# Substitutions in a minibinder against threonyl-tRNA synthetase 2

The target is threonyl-tRNA synthetase 2 (ThrRS) from Bacillaceae.

Target sequence: MNNYEGQFPLWLAPVQFKLLPIAAPHVEYAYKVKHELESQGYRVEVDDRIEKIGLKIREAEMLKVPYMAVIGDREVENESLAMRKHGKENIGTVSVKEAAVYLNKEMNSNRVD

Starting binder sequence: MNESEKVFLEIAKEYVDEIPEDEEPDWVAVVLYHQAYYLYRKEFGSVDGIDEDVMLEALKEYVEEKNAQ

A model of the two together, with the target as the first chain:
Amino acid sequence: MNNYEGQFPLWLAPVQFKLLPIAAPHVEYAYKVKHELESQGYRVEVDDRIEKIGLKIREAEMLKVPYMAVIGDREVENESLAMRKHGKENIGTVSVKEAAVYLNKEMNSNRVD
Amino acid sequence: MNESEKVFLEIAKEYVDEIPEDEEPDWVAVVLYHQAYYLYRKEFGSVDGIDEDVMLEALKEYVEEKNAQ
Repeated sequence: MNNYEGQFPLWLAPVQFKLLPIAAPHVEYAYKVKHELESQGYRVEVDDRIEKIGLKIREAEMLKVPYMAVIGDREVENESLAMRKHGKENIGTVSVKEAAVYLNKEMNSNRVD
Repeated sequence: MNESEKVFLEIAKEYVDEIPEDEEPDWVAVVLYHQAYYLYRKEFGSVDGIDEDVMLEALKEYVEEKNAQ
């Protein structure tokens, strides 16, 4: 299996989590999530461009962002995220609190001496 | 699959070429579902009658078939 390697460890990644709104109505919620996760010490960015979702995904992959999530109508209404880990692992629909648990778990496993 | 689901699925399939071909079919199906959910609801006012699991399975199969070509 020829997997692409060289992704940042989570604690070193310049951006740890990329939030990808489907369309303009989802941007405000995406920033709410960004603010929430940043208050917990994570580096989170929102791709708020008026752009196709496929390009947002491609660019997040090329930048080797450890985690990304798609945000559509359901996520705004349910305060959730459609989350995926770099390396093509589909995590699924998670709450914002569950997303933080994923990030915290990886941070601890990678930094424990 | 009911008629509303057939329309939903066709909307979703229109966007498959936007997503990088090397993405996992499960993830592609999720992205397509979310895109179609937004567009369908905007057009028809609700997603009543659309079964998420049925759509995700159909989209995953569609993506797998395209990737095999």

All structures and binding outcomes here are computational predictions, and none has been measured.

## Step 1: W27F

Trp27, in the binder's second helix, lies against the target's Met68, Val70, Ala82, Arg84 and Asn90. W27F gives it a smaller aromatic ring.

The modelled interface deteriorates sharply, and the starting design remains the running best. The variant cannot be placed reliably on the target. In this sequence, the larger ring may be needed to fill the site.

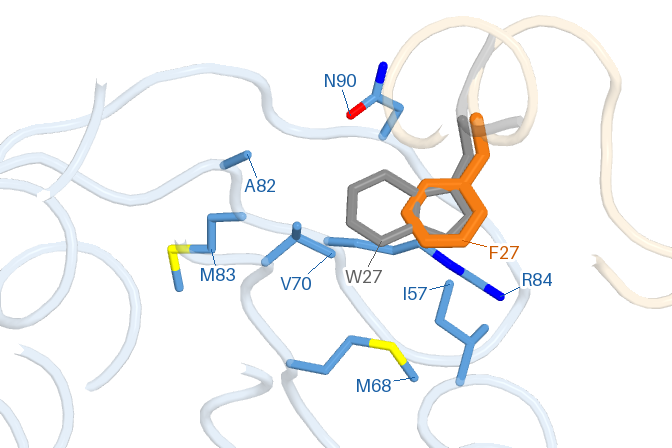
W27F, with the old side chain gray, the new one orange and target residues blue, including Met68, Val70 and Arg84. These views use one predicted model apiece and draw its polar contacts as dashes; only those that persist from model to model count as bonds in the text.

## Step 2: V30R

The binder's Val30, a turn further along, only grazes the target's Ala82 and Asn90. V30R introduces a long, positively charged side chain.

The modelled interaction gets much weaker, so the substitution is dropped. No dependable bound arrangement emerges, leaving no contacts to explain why arginine is unfavorable in these surroundings.

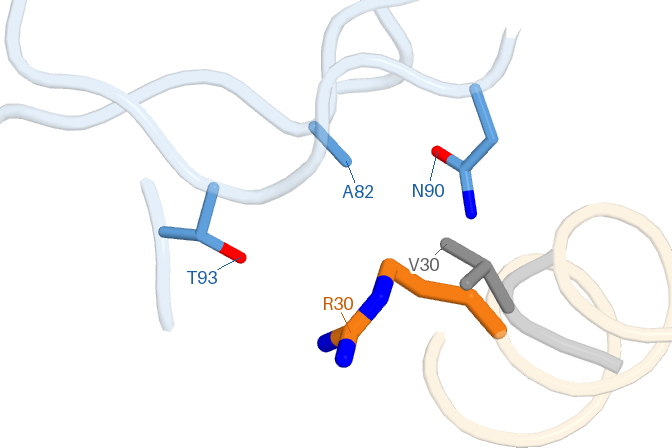
V30R beside the target's Ala82, Asn90 and Thr93.

## Step 3: Y38F

Y38F removes the hydroxyl from the binder's Tyr38, a second-helix residue resting on the target's Ile22, Ala23 and His26.

The modelled interface deteriorates, and tyrosine stays. Phenylalanine touches the same residues, so the contacts do not explain the loss. The hydroxyl may suit a partly exposed, polar edge.

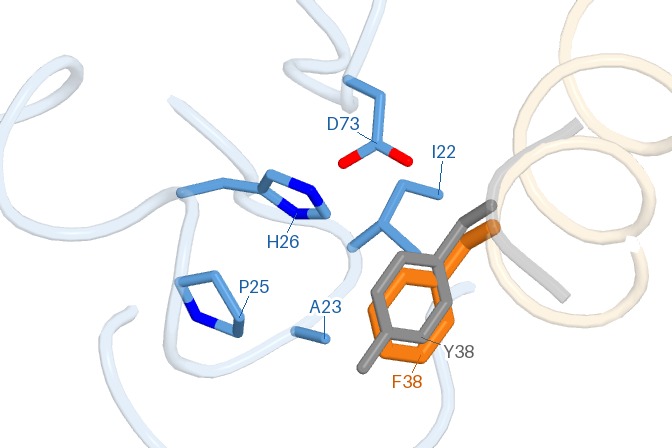
Y38F with the target's Ile22, Ala23, Pro25, His26 and Asp73.

## Step 4: Y33R+Y37F+R41Q

These substitutions all fall in the binder's second helix. Tyr33 brushes the target's Arg74, Tyr37 lies against its Asp73 and Arg74, and Arg41 forms salt bridges with its Asp73 and Glu77.

The result is a weaker modelled interaction, and the starting design is retained. Phe37 preserves the ring contacts, but Arg33 finds no lasting partner and Gln41 hardly reaches Asp73. Losing the salt bridges is a plausible cause, although this step does not isolate it.

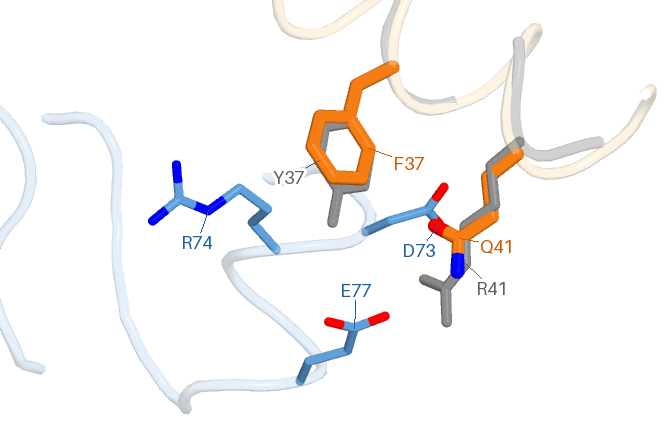
Y37F and R41Q facing the target's Asp73, Arg74 and Glu77.

## Step 5: H34D

His34, midway along the binder's second helix, contacts the target's Ile22, Val70 and Ala82 and hydrogen-bonds to its Glu75. H34D replaces the ring with a short acidic group.

The modelled interface improves, making this the running best. Asp34 still touches Ile22 and forms a salt bridge with the target's Arg74, which probably outweighs the nearby like charge of Glu75. The binder's Trp27 also gains contact with the target's Ile57, so a small adjustment in fit may contribute.

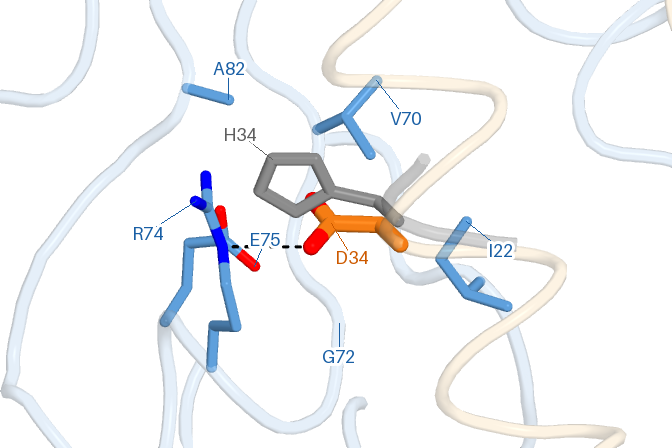
H34D among target residues including Ile22, Arg74 and Glu75.

## Step 6: E18Q

Glu18, in the binder's first helix, touches the target's Lys52 and hydrogen-bonds through its own backbone to the target's Arg58. E18Q removes the charge while preserving the size.

The modelled interaction is essentially unchanged, and the substitution is not kept. Gln18 meets the target's Gly54 and hydrogen-bonds to the backbone there and at Ile53, apparently trading one set of contacts for another of similar value.

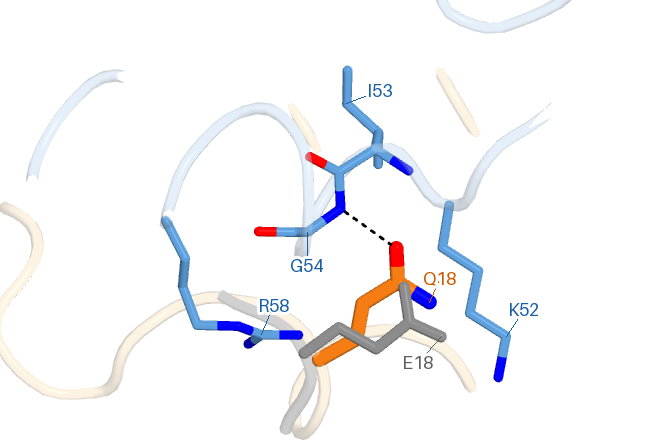
E18Q near the target's Lys52, Ile53, Gly54 and Arg58.

## Step 7: P20V

Pro20, in the loop after the binder's first helix, sits against the target's Ile57 and Arg58. P20V substitutes another small nonpolar residue.

The modelled interface holds about level, so the running best keeps proline. Val20 retains the Arg58 contact, while the binder's Glu24 gains a hydrogen bond to the target's Asn90. Proline's rigidity seems dispensable here.

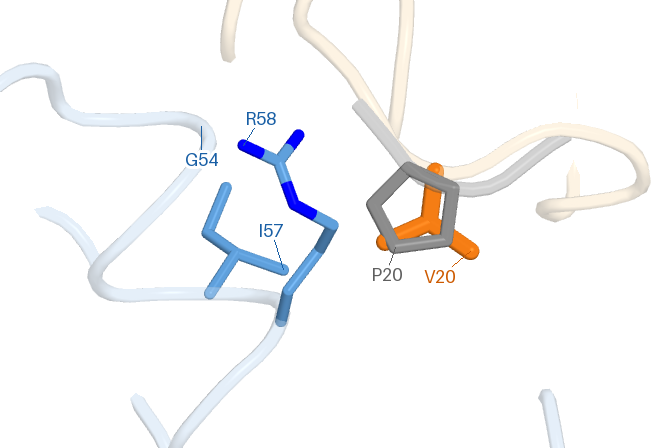
P20V beside the target's Gly54, Ile57 and Arg58.

## Step 8: P20S+V31H+E52K

Pro20 changes again, along with two other binder residues. Val31 nestles among the target's Ile53, Ile57 and Val70, and Glu52, in the third helix, makes a salt bridge with the target's Arg74.

A much weaker modelled interaction follows, and the set is discarded. The binder has no reliable placement. Histidine may be too bulky and polar for the hydrophobic patch, and Lys52 may repel Arg74, but the individual effects cannot be separated.

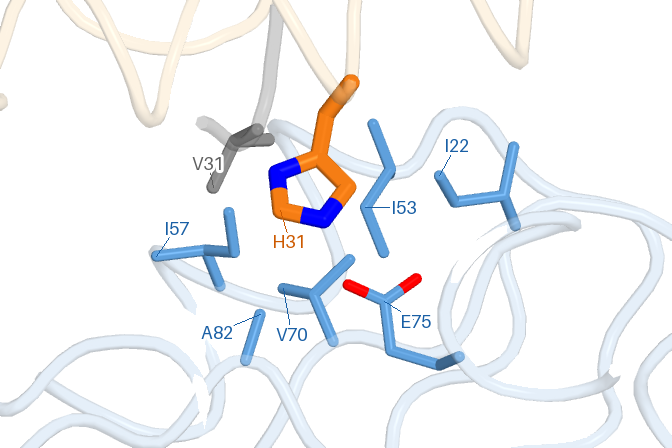
V31H with target residues including Ile53, Ile57 and Val70.

## Step 9: Y38A

In the running best, Tyr38 covers the target's Ile22, Ala23, Pro25 and His26. Y38A trims it to a methyl group.

The modelled interface deteriorates greatly, and Tyr38 is retained. Alanine loses that whole patch and only skims the target's Asp73. Together with step 3, this suggests that both the ring and its hydroxyl contribute.

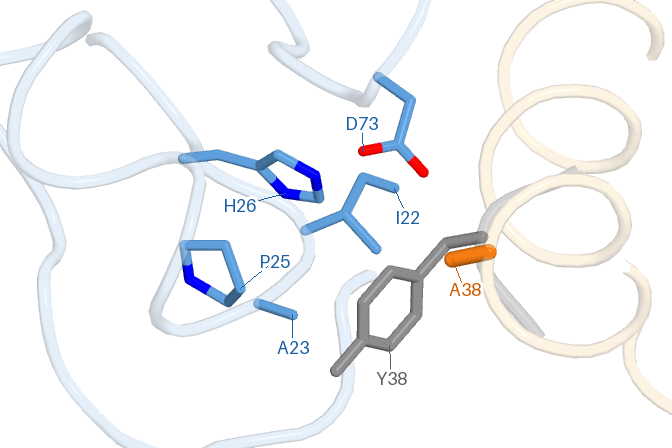
Y38A opposite the target's Ile22, Ala23, Pro25, His26 and Asp73.

## Step 10: Y38D+R41N+E52R

This step replaces the same binder tyrosine and two salt-bridging residues: Arg41, paired with the target's Asp73 and Glu77, and Glu52, paired with its Arg74.

The modelled interaction becomes far weaker, so nothing carries forward. Asp38 leaves the tyrosine's patch and sits near the like charge of Asp73, Asn41 scarcely reaches Glu77, and Arg52 brings positive charge beside Arg74. The binder's Asp34 also loses its salt bridge. New hydrogen bonds to the target's Asp73 backbone and Thr93 apparently cannot offset the lost ring and mismatched charges.

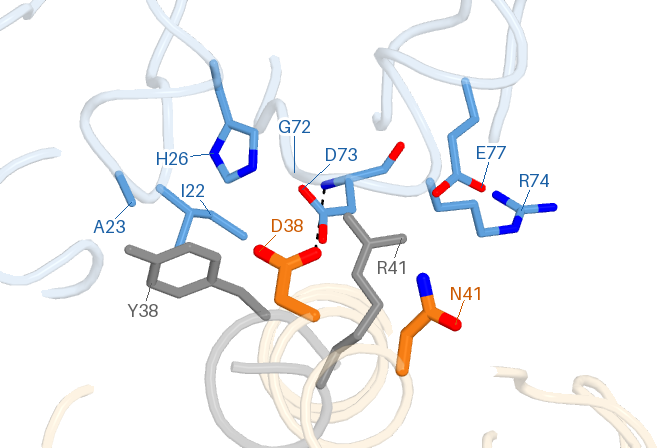
Y38D and R41N with target residues including His26, Asp73, Arg74 and Glu77.

## Step 11: E18R+W27D+E52M

The binder's Glu18 and Glu52 contact the target's Lys52 and Arg74, respectively. Its Trp27 occupies the target site lined by Ile57, Met68 and Val70 and hydrogen-bonds to the backbone of Ala82.

With all three replaced, the modelled interface deteriorates severely, and the running best stands. No trustworthy complex is predicted. Putting aspartate in a largely nonpolar site is probably costly, though the other substitutions may share the blame.

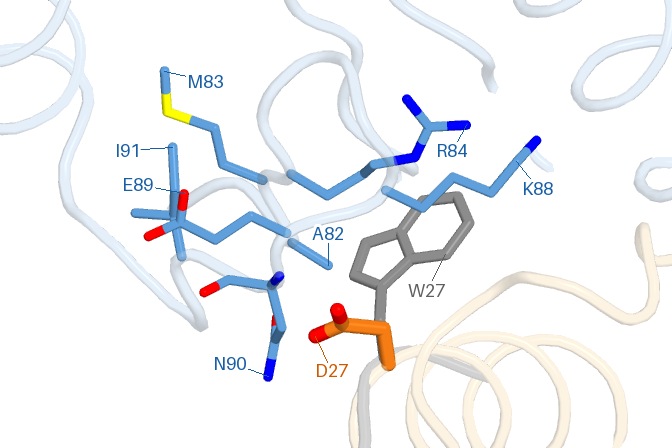
W27D, laid onto the earlier design's pose, near target residues including Ala82, Arg84 and Asn90.

## Step 12: E18K+Y33F+L56F

E18K reverses the binder's charge beside the target's Lys52 and Arg58. The other two binder positions face the target's Arg74, which Tyr33 leans on and Leu56, in the third helix, only just reaches.

This combination makes the modelled interaction much weaker and is set aside. Lys18 keeps the backbone hydrogen bond and Phe33 the Arg74 contact, while Phe56 has no consistent partner. The binder's Glu23 and Asp22 lose a contact and a salt bridge, respectively, with the target's Lys88. Repulsion around Lys18 could contribute, but the contacts identify no single cause.

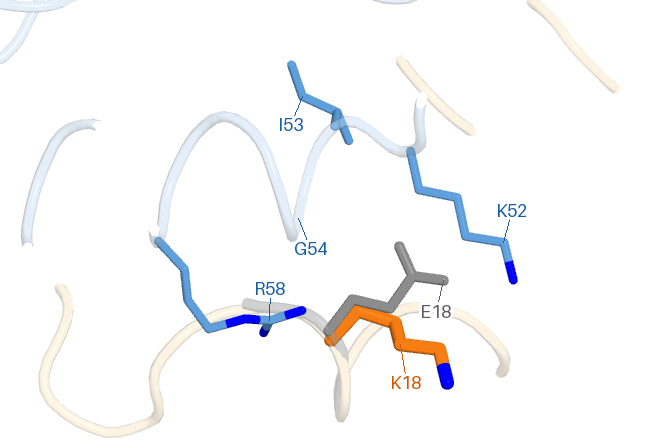
E18K near the target's Lys52, Ile53, Gly54 and Arg58.

## Step 13: E18D+W27F+V30R

E18D shortens the binder's acidic side chain beside the target's Lys52. W27F shrinks the ring against the target's Met68 and Val70, and V30R replaces a valine in faint contact with its Arg74 and Ala82.

The modelled interface improves, and all three join H34D in the running best. Asp18 touches the target only lightly, and Phe27 contacts the target's Ile57, Val70, Arg84 and Asn90. Arg30 rests on Ala82 and forms a salt bridge with the target's Glu75, while the binder's Asp34 loses its bridge to Arg74.

W27F and V30R were each very unfavorable alone in the starting design. Perhaps Asp34, a helical turn away, now accommodates arginine's charge, or the smaller ring and longer side chain fit better together. Neither idea is tested separately, nor is the role of E18D.

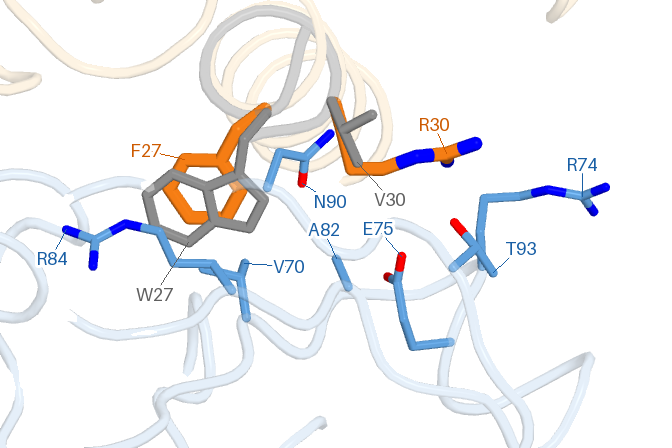
W27F and V30R with target residues including Val70, Glu75, Ala82 and Arg84.

## Step 14: E23M

The binder's loop residue Glu23 forms a salt bridge with the target's Arg84 and touches its Lys88, but also lies near its negatively charged Glu61. E23M supplies a flexible, nonpolar side chain.

The modelled interaction gets stronger, and E23M enters the running best. Met23 lies against the target's Ile57, Glu61 and Arg84. The binder's Glu24 takes over the Arg84 salt bridge and engages Lys88, which its Asp22 releases. The gain likely combines relief of repulsion, added nonpolar contact and rearranged loop interactions.

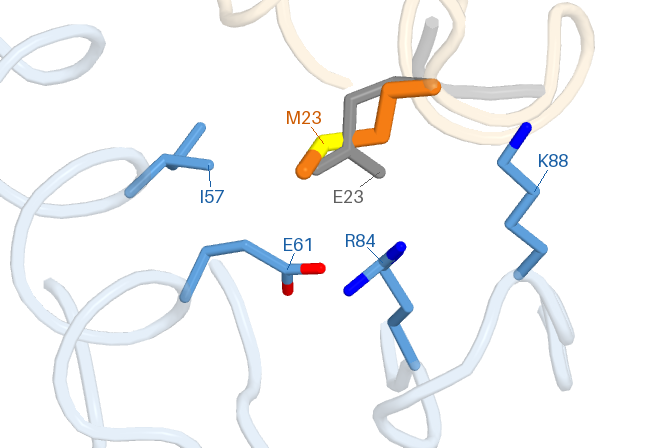
E23M among the target's Ile57, Glu61, Arg84 and Lys88.

## Step 15: D18F+I19M+F27L

The binder's Asp18 now hydrogen-bonds through its backbone to the target's Arg58, and its Ile19 grazes the target's Gly54 and Arg58. Its Phe27 contacts the target's Ile57, Met68, Val70, Arg84 and Asn90.

After these substitutions the modelled interface deteriorates steeply, so none is kept. Phe18 reaches the target's Lys52 and Met19 its Ile57, but Leu27 retains only Asn90, and the binder's Glu24 loses its salt bridge. Poor filling of the aromatic site is a likely, though unisolated, cause.

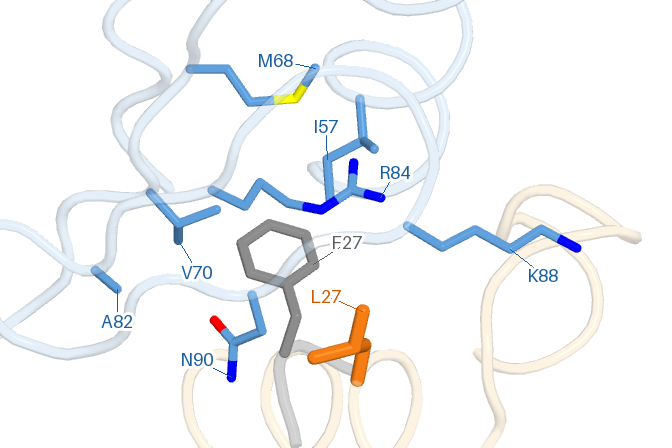
F27L with target residues including Ile57, Met68, Val70 and Asn90.

## Step 16: R30L+Y37E+R41N

In the running best, Arg30 rests on the target's Ala82, no longer bridging to Glu75. The binder's Tyr37 contacts the target's Asp73 and Arg74 and hydrogen-bonds to Glu77, while the binder's Arg41 pairs with Asp73 and Glu77.

Little changes in the strength of the modelled interaction, and the running best stays. Leu30 touches the target's Ala82 and Gly92, Glu37 hydrogen-bonds to the Arg74 backbone, and Asn41 to Asp73. The binder's Asp34 regains its Arg74 salt bridge. These gains may balance the lost bridges and the like charges around Glu37.

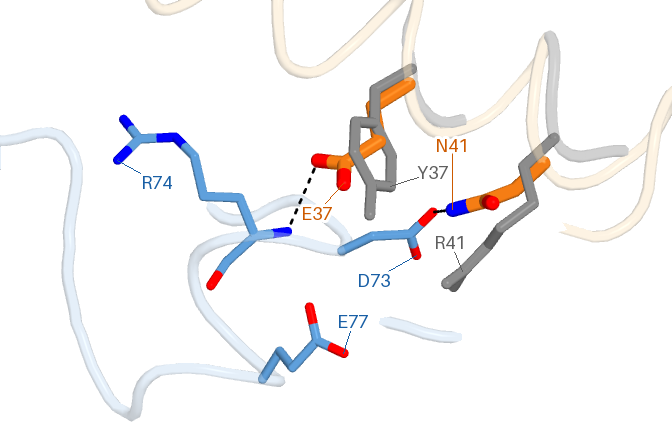
Y37E and R41N facing the target's Asp73, Arg74 and Glu77.

## The final design and what the target favors

The best design overall, from step 14, carries E18D+E23M+W27F+V30R+H34D. Its modelled interface is confidently predicted and greatly improved over the start.

Final binder sequence: MNESEKVFLEIAKEYVDDIPEDMEPDFVARVLYDQAYYLYRKEFGSVDGIDEDVMLEALKEYVEEKNAQ

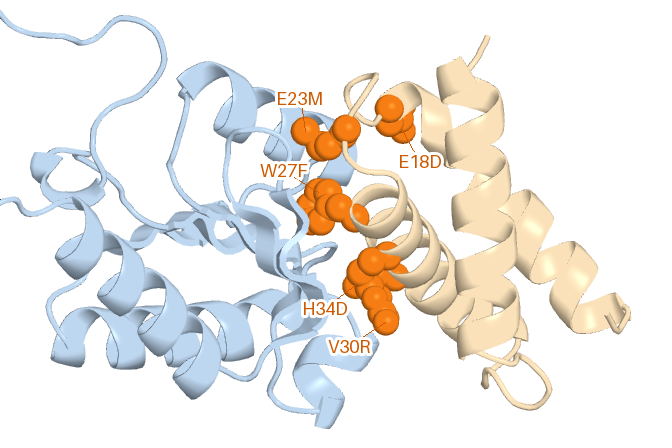
The final complex, with the target pale blue, the binder pale orange and side chains that differ from the start as orange spheres.

The predictions favor a binder whose second helix carries most of the interface. They favor an aromatic ring at position 27 against the target's Ile57, Met68 and Val70, and tyrosine at 38 against its Ala23, Pro25 and His26. Between them, the small nonpolar Val31 appears well suited. In the loop, methionine is preferred to glutamate at 23, beside the target's Glu61.

Around the target's Arg74, the favored design has acidic residues at 34 and 52, while its Arg41 pairs with the target's Asp73 and Glu77. Arg30, Tyr37 and Arg41 can be replaced together at little predicted cost, and glutamine at 18 or valine at 20 is tolerated.

The predictions argue against removing the ring or hydroxyl at 38. Less directly, combined substitutions warn against nonaromatic residues at 27, histidine at 31 and positive charge at 18 or 52. Context matters too: Phe27 and Arg30 are favored here only in combination, alongside Asp18 and Asp34.